# Mutating a nanobody against the LRCH4 calponin-homology domain

A helical lysine stands beside a long, proline-rich loop in the calponin-homology domain of human leucine-rich repeat and calponin homology domain-containing protein 4 (LRCH4). The starting nanobody meets it with two aspartates and a tryptophan, while CDR3 runs along the loop. All structures and binding outcomes here come from computation, and none is measured.

Target sequence: VPDEKDLMTQLRQVLESRLQRPLPEDLAEALASGVILCQLANQLRPRSVPFIHVPSPAVPKLSALKARKNVESFLEACRKMGVPEADLCSPSDLLQGTARGLRTALEAVKRVGG

Starting nanobody: EVQLVESGGGLVQPGGSLRLSCAASGFTFSDYDMSWVRQAPGKGLEWIGTIWDEGELDYNPSLKSLVTISRDNSKNTLYLQMNSLRAEDTATYYCAANSGGYSEDDDGLKVYWGQGTTVTVSS

This is the structural model for those sequences.
């Protein structure tokens, strides 16, 4: 079983390749808003996440409710892409950046890319 | 045409209170996140707080005890109640509306600003 460092490295490579941009050094924090994950889902299958909540110049942060909506949308997109329920993490796993959250994101890529 | 028009500003003595209003038109008000932002003379923008489209509130922690934000979706109006005003609260106060996010069909996040209303706190 790959350790968390290996998962983080694999996920960063996939995200930067798919989204064609560099990502911040603290990937777990960067993913906590759910924006990047929703963008990944739409890159894998267009319109998988119908609406992505983002911060703005007038609002310097994303609310906890909006971040949770994003990660829930990502998980539903993963489900529709064929990630089995047993392989899905909780929304809290993605918000906190746990190893299970990282594995869910990688599994989605494998199933669409595969 | 989107319009945001602030009102209620003026001259007030220290310790006083004001209620600012922002009248909105040209978009579906209940779908937008609404914010108050201020700019003191010679300073940058300072976020005061946001009332999200679902009604949740977030405030700048340094201002949270001094302000209350509310919205009335039936009147398309955003409010800012300010209490115990001090000279450092002298600023132009702006309301802002943002769509909160985007879909793949959108041209990105939509953000609109009012012209501002000036509050002067002076004895």
């Amino acid at each position: 079983v790959p350790d968390e460092k290996d998962l983080m490295t694999q996920l960063r490579q996939v995200l930067e390749s798919r989204l064609q941009r560099p990502l911040p050094e603290d990937l777990a924090e960067a993913l906590a808003s759910g924006v990047i994950l929703c963008q990944l889902a739409n890159q894998l299958r267009p319109r998988s996440v119908p609406f992505i909540h983002v911060p703005s110049p007038a609002v310097p942060k994303l609310s906890a409710l909006k971040a949770r909506k994003n990660v829930e949308s990502f998980l539903e997109a993963c489900r529709k892409m064929g990630v089995p329920e047993a392989d899905l993490c909780s929304p809290s796993d993605l918000l906190q950046g746990t190893a299970r959250g990282l594995r869910t994101a990688l599994e989605a890529v494998k199933r669409v890319g595969g | 045409e989107v319009q945001l028009v602030e009102s209620g500003g003026g001259l007030v003595q220290p310790g006083g209170s004001l209620r600012l209003s922002c009248a909105a038109s040209g978009f579906t008000f209940s779908d937008y996140d609404m914010s108050w932002v201020r700019q003191a003379p010679g300073k940058g923008l300072e976020w005061i707080g946001t009332i999200w489209d679902e009604g949740e509130l977030d405030y700048n922690p340094s201002l949270k005890s001094l302000v209350t934000i509310s919205r009335d979706n039936s009147k398309n109006t955003l409010y800012l109640q300010m209490n115990s005003l001090r000279a450092e609260d002298t600023a132009t106060y702006y309301c802002a509306a943002n769509s909160g996010g985007y879909s793949e069909d959108d041209d990105g996040l939509k953000v609109y600003w009012g012209q501002g209303t000036t509050v002067t706190v002076s004895s």

Numbering is sequential along each chain. Each step mutates the running best, initially the starting nanobody, and only mutations that improve on it carry forward.

## Step 1: S35R

What does arginine do in place of CDR1's Ser35?

Prediction: S35R ranks far worse. Serine lies just within reach of target Ala58 and Val59, and the variant cannot be placed reliably. Arginine probably lacks room.

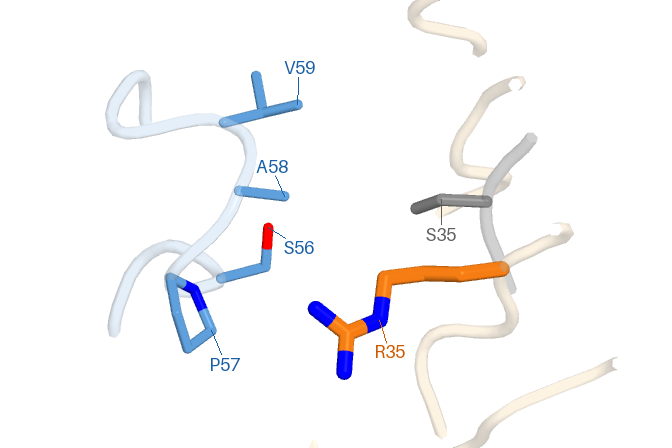
S35R beside target Ala58 and Val59, with the old side chain gray, the new orange and target residues blue. Dashes in these pictures mark polar contacts in a single prediction; the text follows the consensus of the predictions, so the two can differ.

## Step 2: W52Q+G101M

How do glutamine in CDR2 and methionine in CDR3 fare together?

Prediction: Modelled binding is reduced. Trp52 rests against target Ser63 and Lys66, while Gly101 skims the target loop. The new pose is uncertain, and either mutation could be responsible.

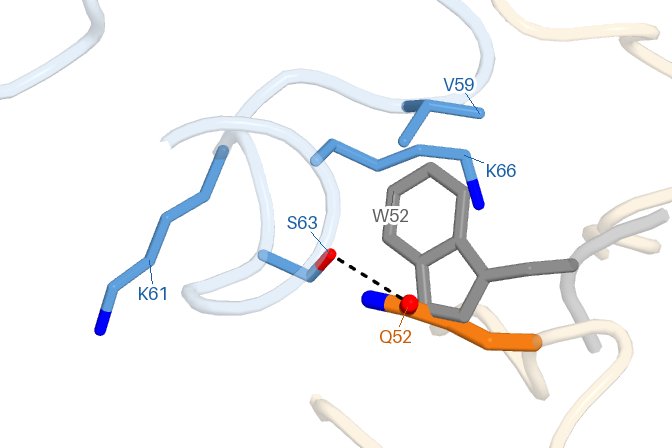
W52Q with target Ser63 and Lys66.

## Step 3: E104L+L109Y

What if CDR3 takes leucine at 104 and tyrosine at 109?

Prediction: The pair scores below the running best. Glu104 hydrogen-bonds to the backbone of target Arg47, and Leu109 lies against target Val54 and Ser56. No dependable structure shows what survives.

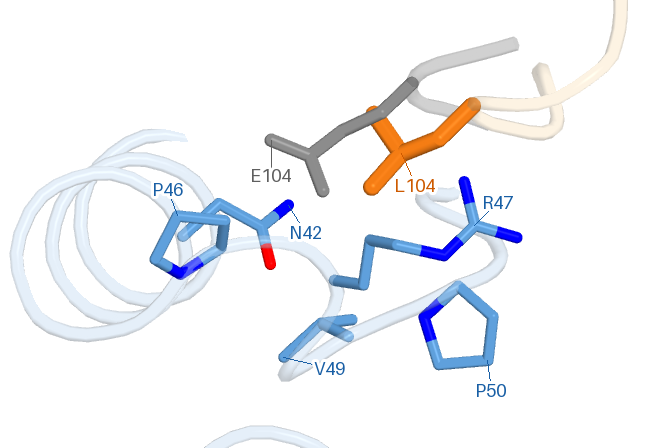
E104L with target Asn42, Pro46 and Arg47.

## Step 4: S99R

How does arginine compare with CDR3's Ser99?

Prediction: S99R ranks worse. Serine only grazes target Phe51 and the variant's placement is unclear, so contacts do not explain the result.

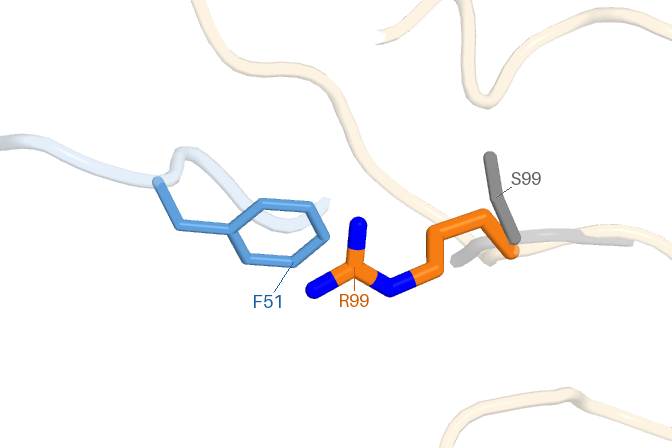
S99R beside target Phe51.

## Step 5: Y102S

What happens when CDR3's Tyr102 becomes serine?

Prediction: Computed binding is sharply reduced, with no trustworthy pose. Tyr102 hydrogen-bonds to target Gln39, pairs backbones with target Ile52, and covers target Ile52 and Val54. Serine is probably too short to replace the ring and its distant hydroxyl.

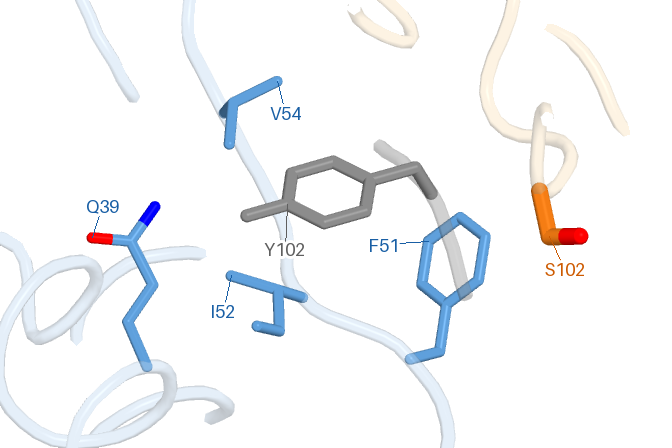
Y102S laid onto the earlier pose, with target Gln39, Ile52 and Val54.

## Step 6: D33W

What does tryptophan do in place of CDR1's Asp33?

Prediction: D33W ranks better and becomes the running best. A salt bridge to target Lys66 gives way to packing against target His53, Val59, Leu62 and Lys66. Binder Ser35 also gains a hydrogen bond to the backbone of target Ala58. A broad ring apparently suits this partly hydrophobic patch better than a charge.

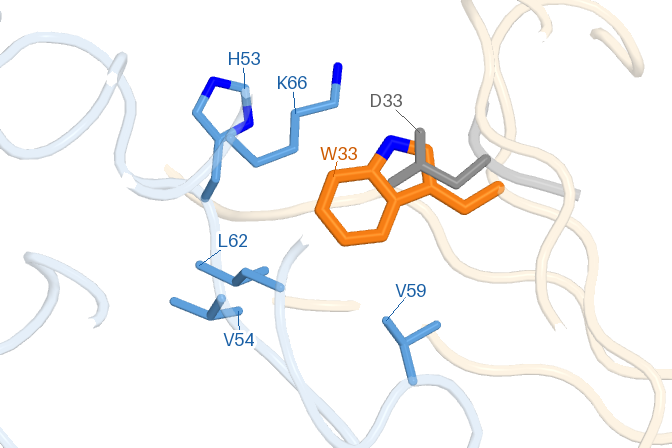
D33W among target His53, Val59, Leu62 and Lys66.

## Step 7: E104W

How does tryptophan fare at CDR3's position 104?

Prediction: Expected binding is essentially unchanged, so Glu104 stays. Tryptophan still touches target Arg47, but the hydrogen bond to its backbone disappears, as does binder Asp105's salt bridge. Ring packing may offset those losses.

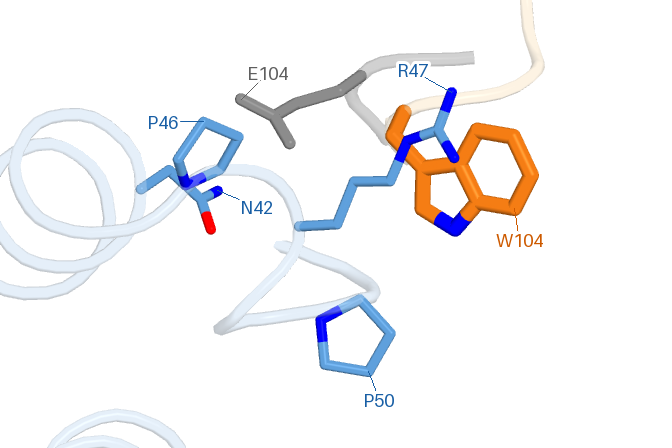
E104W with target Asn42 and Arg47.

## Step 8: E54D

What if CDR2's Glu54 is shortened to aspartate?

Prediction: E54D ranks about level and is not kept. The salt bridge to target Lys69 goes, leaving a faint contact with target Leu65. That bridge seems to contribute little.

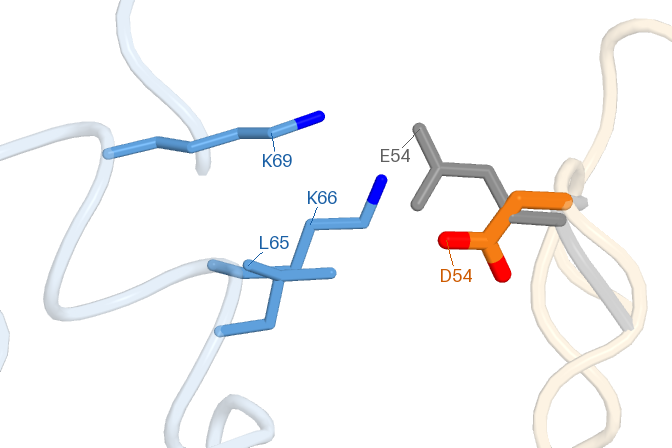
E54D with target Leu65, Lys66 and Lys69.

## Step 9: S99M+S103T

What follows when two CDR3 serines become methionine and threonine?

Prediction: The predicted effect is negative. Both positions remain at the fringe of target Phe51, while binder Asn98 loses contact with target Val59. CDR3 may shift, though neither mutation is tested alone.

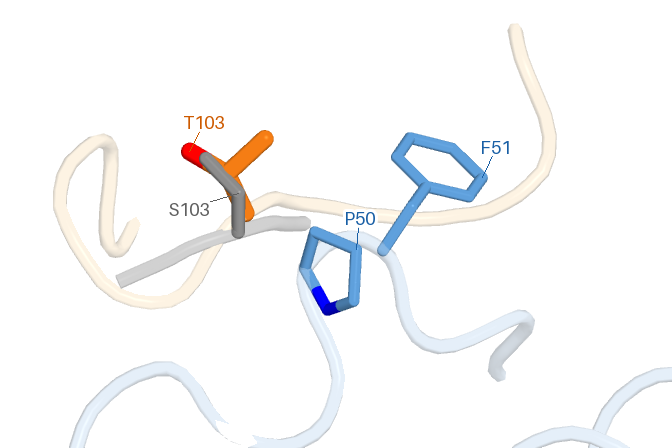
S103T beside target Pro50 and Phe51.

## Step 10: S35Y+D105E

How does tyrosine at 35 combine with glutamate at CDR3's position 105?

Prediction: The pair scores far below the running best. Ser35 bonds to target Ala58 and Asp105 pairs with target Arg47, but the variant has no reliable pose. Together with S35R, this suggests crowding at 35, although D105E may contribute.

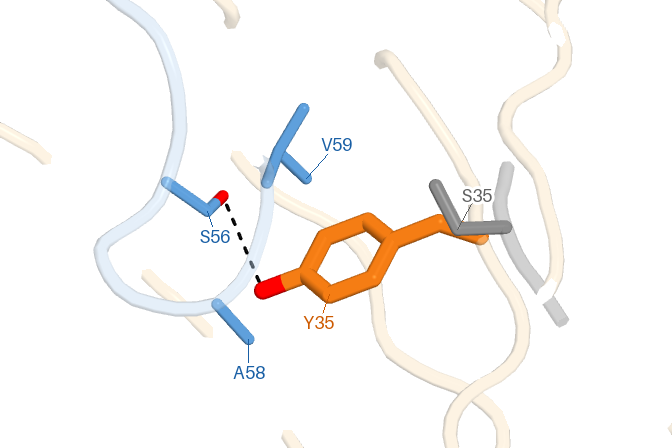
S35Y with target Ser56, Ala58 and Val59.

## Step 11: W52F+D105W

What about phenylalanine at 52 with tryptophan at 105?

Prediction: Modelled binding is greatly improved, and both mutations carry forward. Phe52 keeps tryptophan's contacts with target Val59, Leu62, Ser63 and Lys66. Trp105 replaces the salt bridge to target Arg47 with packing, plausibly because aromatic rings suit arginine's flat, charged group. Binder Thr50 and Glu54 gain packing, and binder Glu56 hydrogen-bonds to target Ser63. The credit cannot be divided between the mutations.

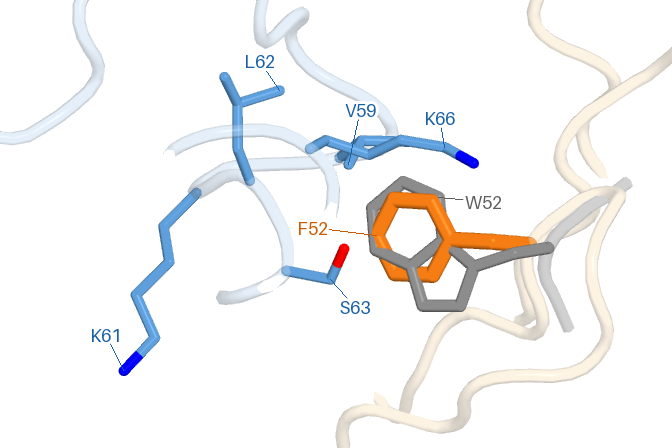
W52F with target Val59, Leu62, Ser63 and Lys66.

## Step 12: D58Y

What does tyrosine do in place of CDR2's Asp58?

Prediction: D58Y ranks far worse. Aspartate hardly meets the target, whereas tyrosine contacts target Ser63 and hydrogen-bonds to the backbone of target Ala64. However, binder Glu56 loses a salt bridge to target Lys66, which may outweigh the added contacts.

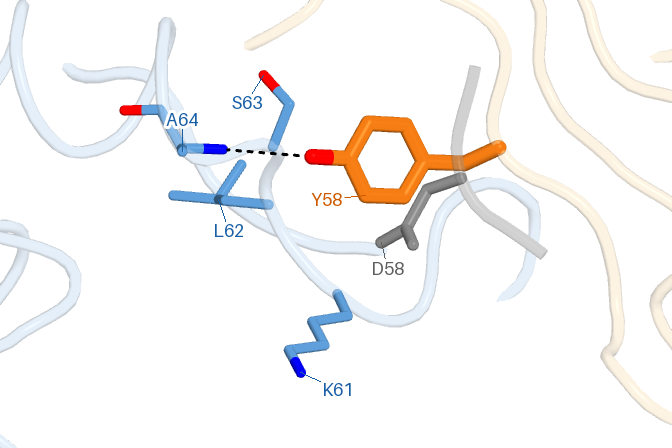
D58Y beside target Lys61 through Ala64.

## Step 13: F52D+W105Y

How do aspartate at 52 and tyrosine at 105 fare?

Prediction: The predicted effect is strongly negative. Tyr105 still lies against target Arg47, but Asp52 retains only target Lys66, and binder Glu54 and Glu56 lose contacts. Losing the ring at 52 seems the likelier cause.

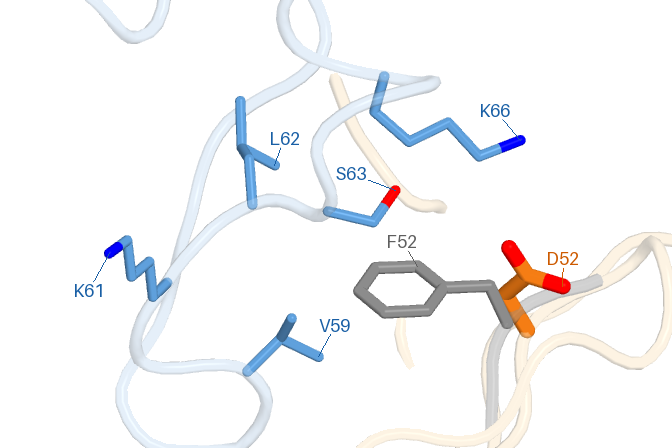
F52D with target Val59, Leu62, Ser63 and Lys66.

## Step 14: W33Y+S103V

What if position 33 takes tyrosine and 103 takes valine?

Prediction: The pair roughly ties with the running best and is set aside. Tyr33 hydrogen-bonds to target His53 and keeps target Val59 and Lys66, but not Leu62. Val103 sits more snugly than serine against target Pro50 and Phe51, while binder Tyr102 and Glu104 lose some contact. Gains and losses may cancel.

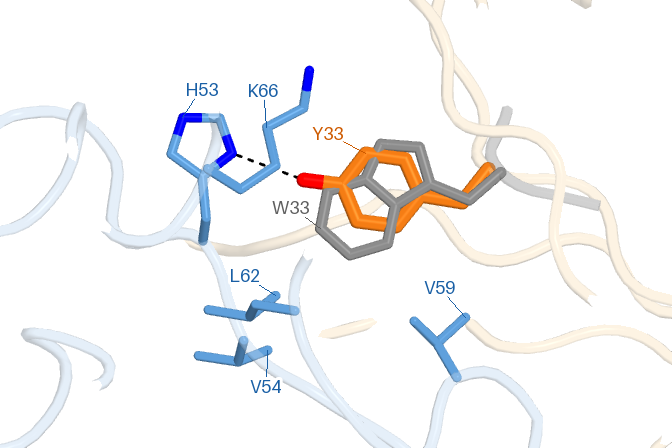
W33Y with target His53, Val59, Leu62 and Lys66.

## Step 15: F52D+Y102D

What happens with aspartate at both 52 and 102?

Prediction: This variant scores far below the running best, and its placement is uncertain. The rings covering target Val59 and Val54 are gone, and short acids probably suit those hydrophobic surfaces poorly.

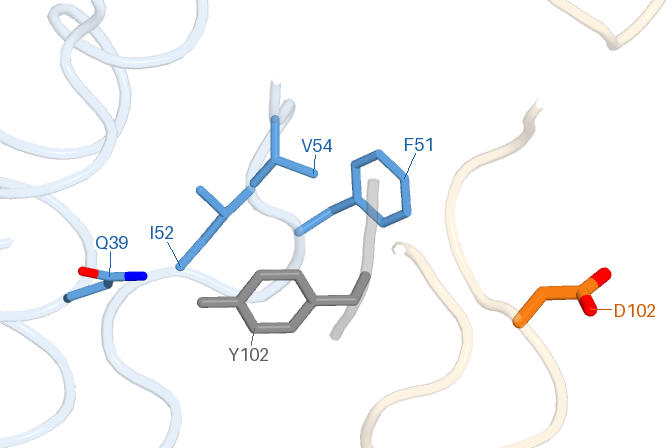
Y102D laid onto the earlier pose, with target Gln39, Ile52 and Val54.

## Step 16: W105Y

What does tyrosine at 105 do alone?

Prediction: Computed binding is about unchanged, and Trp105 stays. Tyrosine preserves packing against target Arg47 and adds a hydrogen bond to it. Either ring seems adequate, which points to F52D as the problem in step 13.

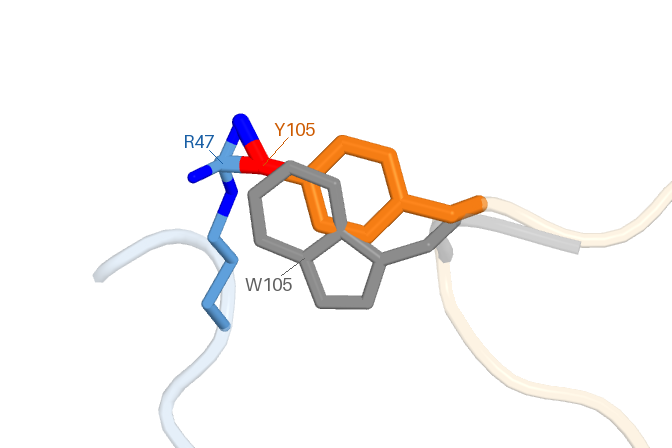
W105Y beside target Arg47.

## Step 17: N98D

How does aspartate compare with CDR3's Asn98?

Prediction: N98D scores above the running best and is kept. Both residues hydrogen-bond to target Ser56 and touch target Val59, so contacts do not explain the gain. Negative charge may complement this lysine-rich region.

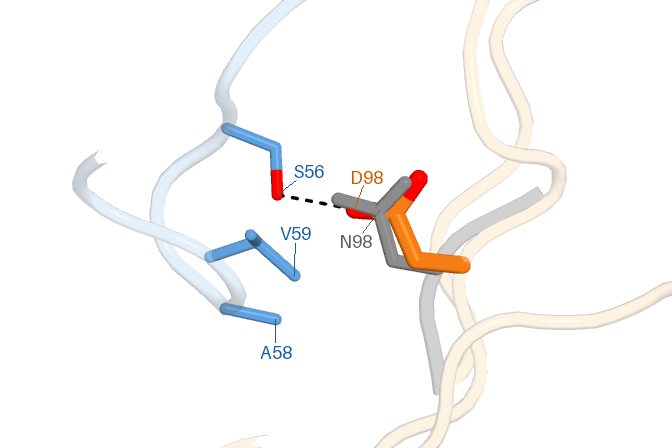
N98D with target Ser56, Ala58 and Val59.

## Step 18: G100S

What if CDR3's Gly100 becomes serine?

Prediction: G100S ranks worse. Glycine's backbone pairing with target Val54 is replaced by a backbone hydrogen bond to target His53. A side chain may disturb the close alignment of the loops.

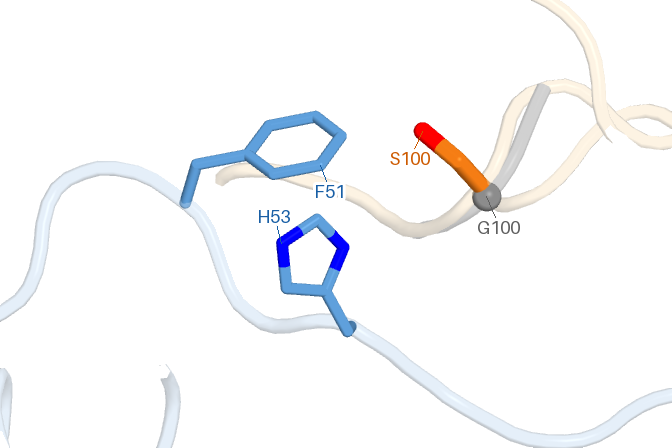
G100S with target Phe51 and His53.

## D33W+W52F+N98D+D105W

The overall best carries these four mutations. It ranks far better than the start, and its interface is predicted with confidence.

Final nanobody: EVQLVESGGGLVQPGGSLRLSCAASGFTFSDYWMSWVRQAPGKGLEWIGTIFDEGELDYNPSLKSLVTISRDNSKNTLYLQMNSLRAEDTATYYCAADSGGYSEWDDGLKVYWGQGTTVTVSS

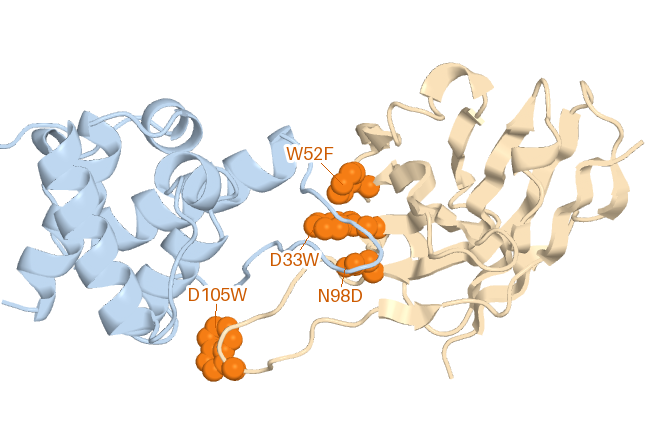
The final complex, with the target pale blue, the binder pale orange and side chains that differ from the start as orange spheres.

## What this target wants from a binder

The predictions favor aromatic rings at binder positions 33 and 52, around target Val59 and Lys66, and tryptophan or tyrosine at 105, against target Arg47. They also favor keeping Gly100 and Tyr102, which pair backbones with the target loop, and a small serine at 35.

Aspartate is preferred to asparagine at 98. In the final model, binder Asp53, Glu54 and Glu56 all form salt bridges with target Lys66, while the bridge to target Lys69 looks dispensable.

The predictions disfavor bulk at binder position 35, larger residues at 99, serine at 100, tyrosine at 58, and loss of the ring at 52 or 102. Added contacts alone do not ensure better predicted binding.